Client: The target is a DUF1311 domain-containing protein from Parasedimentitalea marina, possibly just one domain of it.

Target sequence: MQADSIDDRRQCIGMSANACMEASPEGFTTIGMMQCIDSEREYWDGQLNQTYKLLKDAYKPQDAELDKMESSAPRMGPALRDMQRSWIAYRDATCDFEQSQWGGGSGGGPAVLSCLLRLTAFQSIFLLQTWSGE

My starting design, a 64-residue minibinder: LKEKAEKQLEIVKNYAAELKRKGATEIPVEFAELFAKIIERYINEGKYEHAIFVYENFKDAFGV

Predicted starting complex, target first:
Amino acid sequence: MQADSIDDRRQCIGMSANACMEASPEGFTTIGMMQCIDSEREYWDGQLNQTYKLLKDAYKPQDAELDKMESSAPRMGPALRDMQRSWIAYRDATCDFEQSQWGGGSGGGPAVLSCLLRLTAFQSIFLLQTWSGE
Amino acid sequence: LKEKAEKQLEIVKNYAAELKRKGATEIPVEFAELFAKIIERYINEGKYEHAIFVYENFKDAFGV
């Protein structure tokens, strides 16, 4: 069964990480949680970077045409780049804030990775939605 | 071992409820609820040593 919509993809966030952790009691150690969560974060990061490249490559010739026309229309490539740079800063600050809420214990490491997983997945889905027009 | 694991499950459930009542961010609440879910599943499967091991890691994760 393929995911057929953006909403179906959002329902998948965290599923492989949870299945990984639930596969054995060791999945609930600090190291086990971090490995499981980071594996899914890496998947979403790969999807994000792939879609970002597709958008960048698609906008480049469109912006070049606007340049030839001497159009005052906003350029899509720079807007994409600036949005993504701002998102990275937001992601890192948000996950630092989440870590600050943990205080003691070893759960802060897994919590930071869970925060990164969620935000990376949301951004990946946003760019995919932009790419597909859905 | 069963009685011990069942007492530990209640401790984790109560901890998760307290985090939610205090307005903790979503991730610690979700983690505590996940620990409770898996501890309960191991108890239901009769795997009390697994349930106890997961509880010990709950304590480590939350510093309790």

Where is the site?

Consultant: It is mostly helical, spanning the target's N18 to I37 and E98 to R118, and faces the binder's second and third helices. All structures and binding effects here are computed, not measured.

Client: First is N57E. The binder's N57, in helix 3, rests against target F28 and T29. Does predicted binding go up, down or stay flat?

Consultant: Far down, with no reliable pose to inspect. A charge beside an aromatic ring may be costly in this design, but that is a guess.

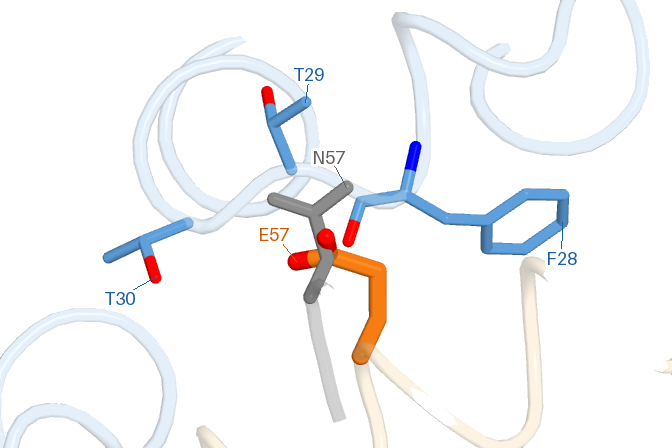
N57E near target F28, T29 and T30, with the old side chain gray, the new one orange and the target's residues blue. In every panel, a dashed line is a polar contact in that particular model; the text follows the consensus of the predictions, so the two can differ.

Client: Binder P28, in helix 2, lies against target W102. Does P28K weaken predicted binding?

Consultant: Yes, greatly. No convincing complex emerges, so there are no contacts to explain why.

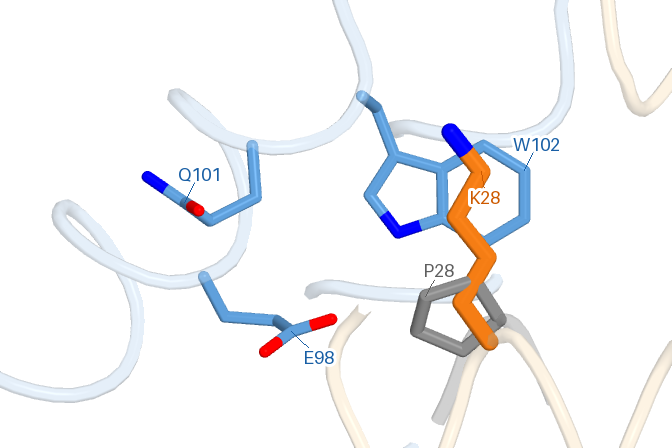
P28K laid onto the earlier design's pose, with target E98, Q101 and W102.

Client: Binder R41, in helix 2, forms a salt bridge with target E22 and hydrogen-bonds to its backbone. Is the predicted effect of R41F positive, negative or null?

Consultant: Strongly negative, and the placement is uncertain. Phenylalanine can make neither bond and probably suits this acidic spot poorly.

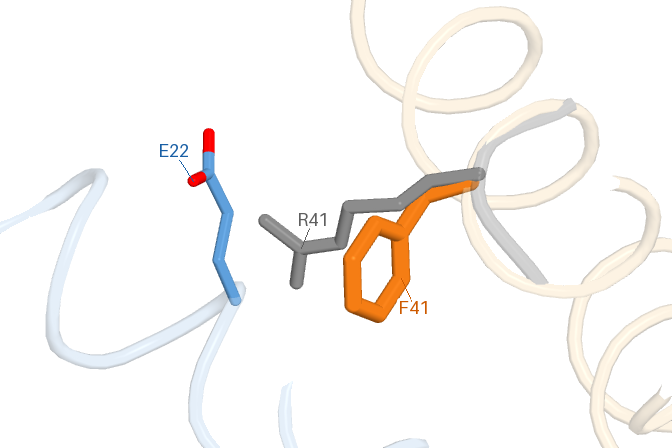
R41F laid onto the earlier design's pose, with target E22.

Client: Binder I38, in helix 2, touches target E22 and F28. Is the I38A variant a weaker or stronger partner?

Consultant: Stronger, the predictions suggest, making it the best design so far. Alanine keeps only the F28 contact. Binder R41 loses its salt bridge, while binder A61 gains a backbone hydrogen bond to target W102. Perhaps less bulk lets the helices settle more comfortably.

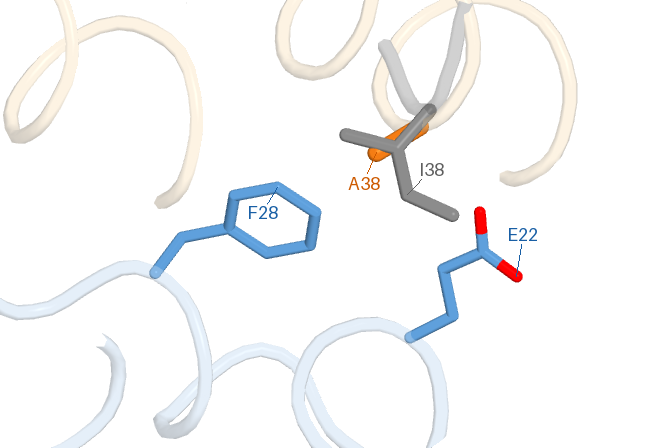
I38A with target E22 and F28.

Client: Carrying I38A forward, describe the change in predicted affinity from N57P, at the binder position touching target F28 and T29.

Consultant: It falls steeply, leaving no trustworthy pose. Proline lacks the backbone hydrogen a helix needs, so it probably distorts helix 3.

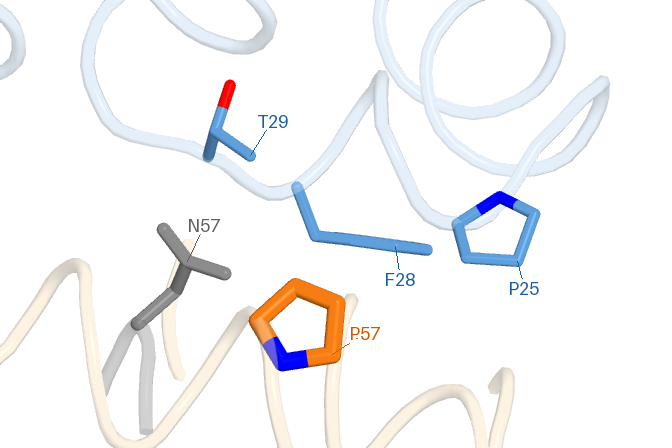
N57P with target P25, F28 and T29.

Client: Binder I27, in helix 2, nestles among target E98, A111, S114 and C115. Can you tell me whether I27L makes a weaker binder?

Consultant: Yes, weaker in the prediction. Leucine retains only A111 and S114, and binder F31 loses touch with target I37. The two side chains are equal in size, so isoleucine's branching near the backbone seems to fit better.

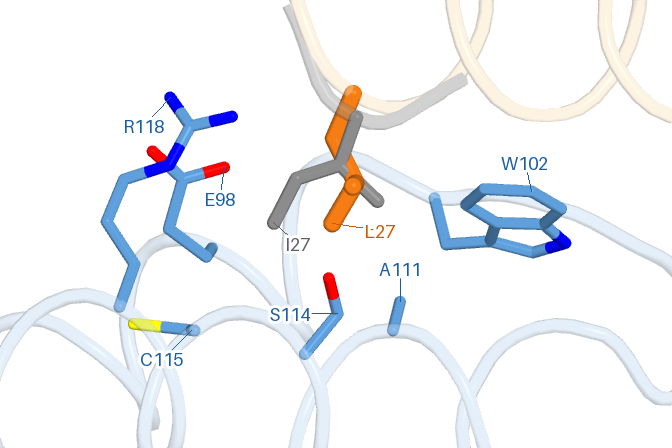
I27L with target E98, W102, A111, S114, C115 and R118.

Client: Binder L34, in helix 2, sits against target M21 and F28. With L34Q, is predicted binding up, down or flat?

Consultant: Essentially flat, so leucine stays. Glutamine trades those nonpolar contacts for a hydrogen bond to target N18, which may roughly compensate.

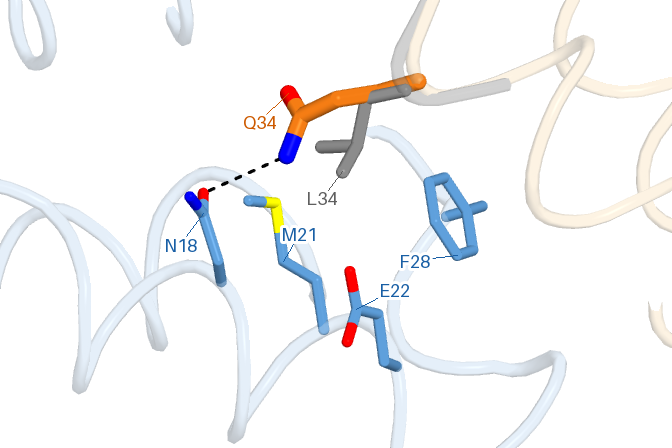
L34Q with target N18, M21, E22 and F28.

Client: Binder R41 now has just its hydrogen bond to the backbone of target E22. Does R41K weaken binding?

Consultant: No, predicted binding is about unchanged, and arginine stays. Lysine only grazes E22, so that bond looks dispensable here. Given the phenylalanine result, a flexible, positive side chain may be what counts.

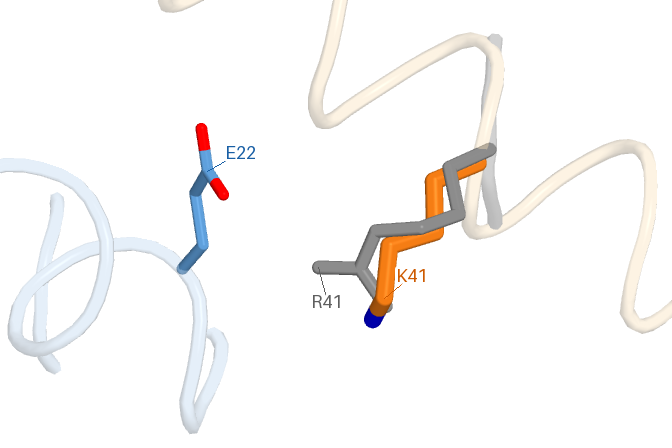
R41K with target E22.

Client: Binder F53, in helix 3, covers target P25 and T29. Is the effect of F53L on predicted affinity positive, negative or null?

Consultant: Negative. Leucine holds P25 but loses T29, suggesting that the broader ring is needed to span both.

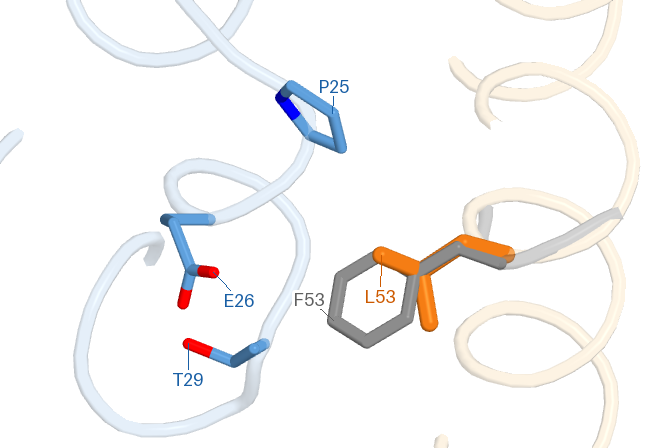
F53L with target P25, E26 and T29.

Client: Binder E26, in helix 2, has a salt bridge to target R118. Is the E26D variant a weaker or stronger partner?

Consultant: Apparently neither, by prediction, so glutamate stays. The shorter aspartate hardly reaches R118, which implies this bridge contributes little.

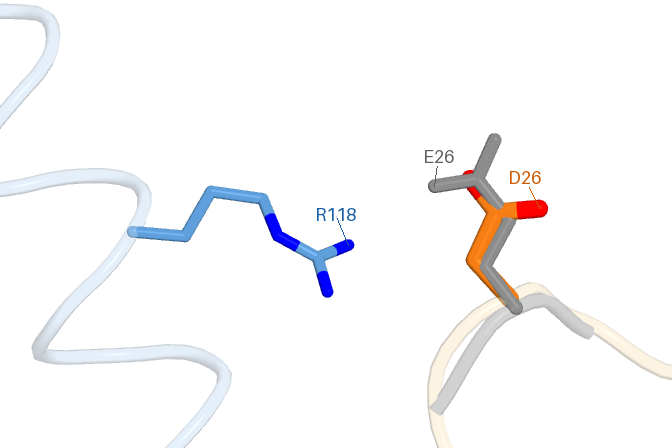
E26D with target R118.

Client: Binder P28 still rests on target W102. Describe how predicted affinity changes with P28K, now on the I38A design.

Consultant: It rises, so I38A with P28K becomes the best design so far. Lysine keeps the W102 contact and hydrogen-bonds to the backbone of target Q101. Binder T25 gains packing against target E98, although binder A61 loses its bond to W102. The lysine's long stem probably covers the ring while its tip reaches Q101. Since the same mutation fares badly in the starting design, its benefit seems to depend on I38A.

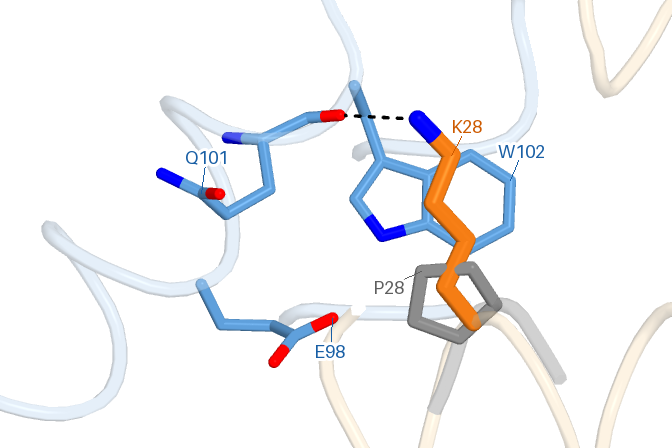
P28K with target E98, Q101 and W102.

Client: Both mutations carry forward, then. Binder K37, in helix 2, forms a salt bridge with target E22. Can you tell me whether K37R makes a weaker binder?

Consultant: Not weaker, just about equivalent in the prediction, and lysine stays. Arginine gives up the bridge and merely brushes target N18, so this charge pair appears optional.

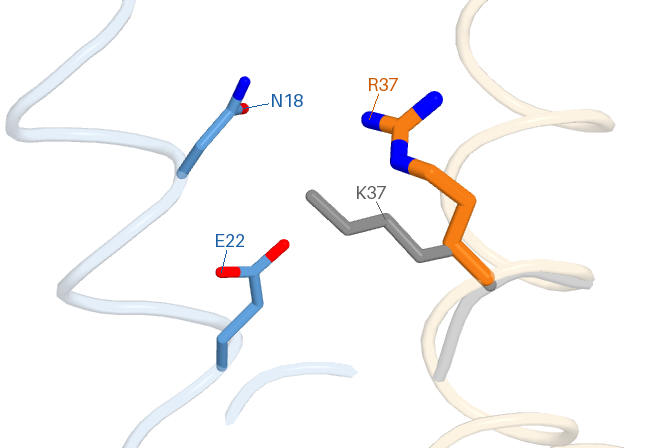
K37R with target N18 and E22.

Client: Binder E30, in helix 2, also has a salt bridge to target R118. Up, down or flat for E30D?

Consultant: Predicted binding goes far down. The binder adopts a different pose, with aspartate hydrogen-bonding to and lying against target Y43. Glutamate's extra carbon may be needed to reach R118 and hold the original arrangement.

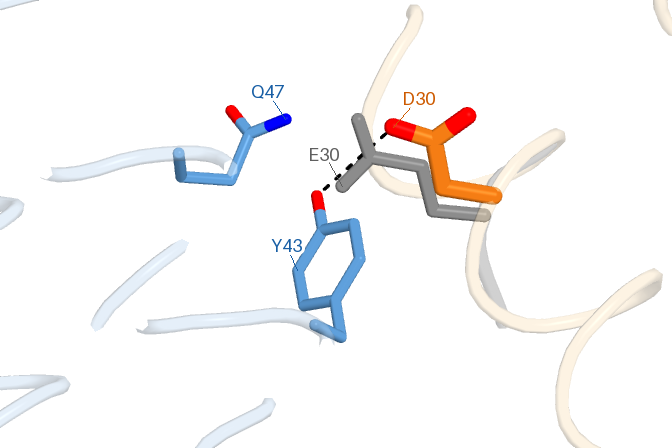
E30D with target Y43 and Q47, the old binder laid onto the new pose.

Client: Binder N57 still touches target F28 and T29. Does N57E weaken binding in the design with both mutations?

Consultant: No, predicted binding barely moves, and asparagine stays. Glutamate makes the same two contacts. Its charge is therefore not inherently unsuitable here; the improved design may absorb a cost that the starting one cannot.

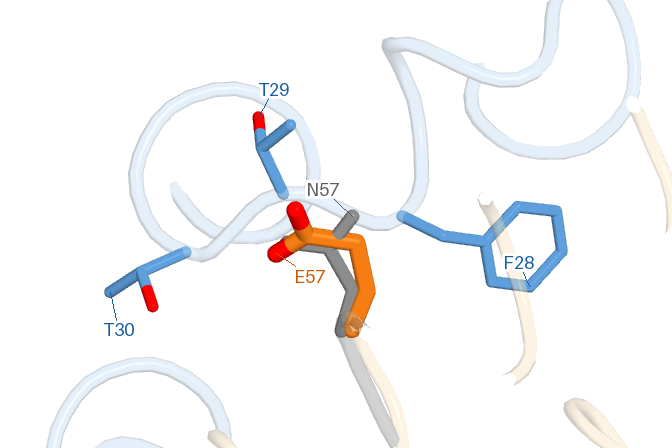
N57E with target F28, T29 and T30.

Client: Binder F35, in helix 2, meets target F28 and M33. Is the predicted effect of F35L positive, negative or null?

Consultant: Heavily negative. Leucine keeps F28 but loses M33, and the packing shifts. Binder F31 leaves target A111 and S114 and touches G107, binder V54 leaves target P25, and binder F58 picks up target F28 and T29. The ring at 35 likely keeps the whole nonpolar core seated.

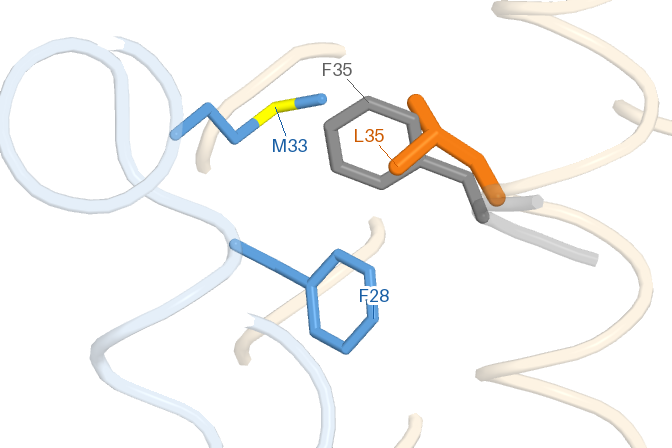
F35L with target F28 and M33.

Client: Binder K28 lies on target W102 and hydrogen-bonds to the backbone of target Q101. Is the K28N variant a weaker or stronger partner?

Consultant: Weaker, the predictions indicate. Asparagine still touches W102 but loses the Q101 bond, presumably because it is too short.

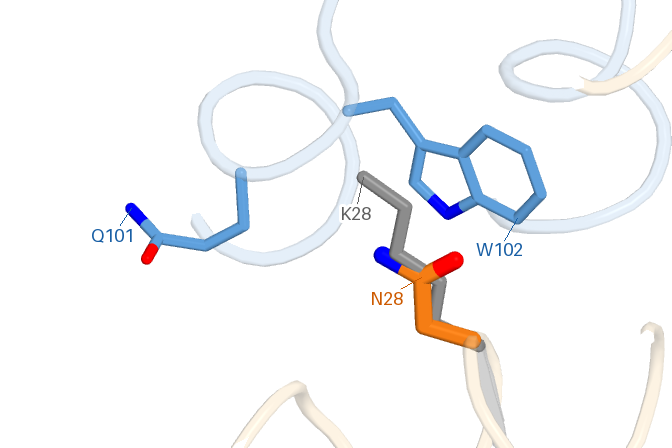
K28N with target Q101 and W102.

Client: Which design is best overall?

Consultant: The one with I38A and P28K. It is predicted to bind far better than the start, with a confidently modelled interface.

Final sequence: LKEKAEKQLEIVKNYAAELKRKGATEIKVEFAELFAKAIERYINEGKYEHAIFVYENFKDAFGV

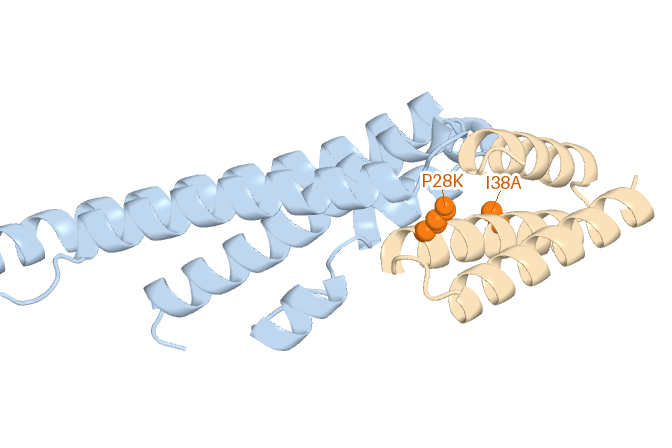
The whole final complex, with the target pale blue, the binder pale orange and the side chains that differ from the start as orange spheres.

Client: What does this target want from a binder?

Consultant: The predictions favor a closely fitted nonpolar core: binder I27 against target A111, S114 and C115, binder F35 over target F28 and M33, and binder F53 across target P25 and T29. Leucine is a poorer substitute at all three. Binder F31 also packs widely, though no variant tests it.

They also favor small alanine at binder position 38 and, with that in place, lysine at 28 to reach the backbone of target Q101. Glutamate at binder 30 seems to provide the important salt bridge, to target R118. Binder positions 26, 34, 37 and 41 tolerate the polar swaps tried, without gain.

The changes to avoid are shorter side chains at binder E30 or K28, phenylalanine at 41 and proline at 57. Context matters too: lysine at 28 and glutamate at 57 are both predicted to be very costly in the starting design, yet helpful and neutral, respectively, in its successors.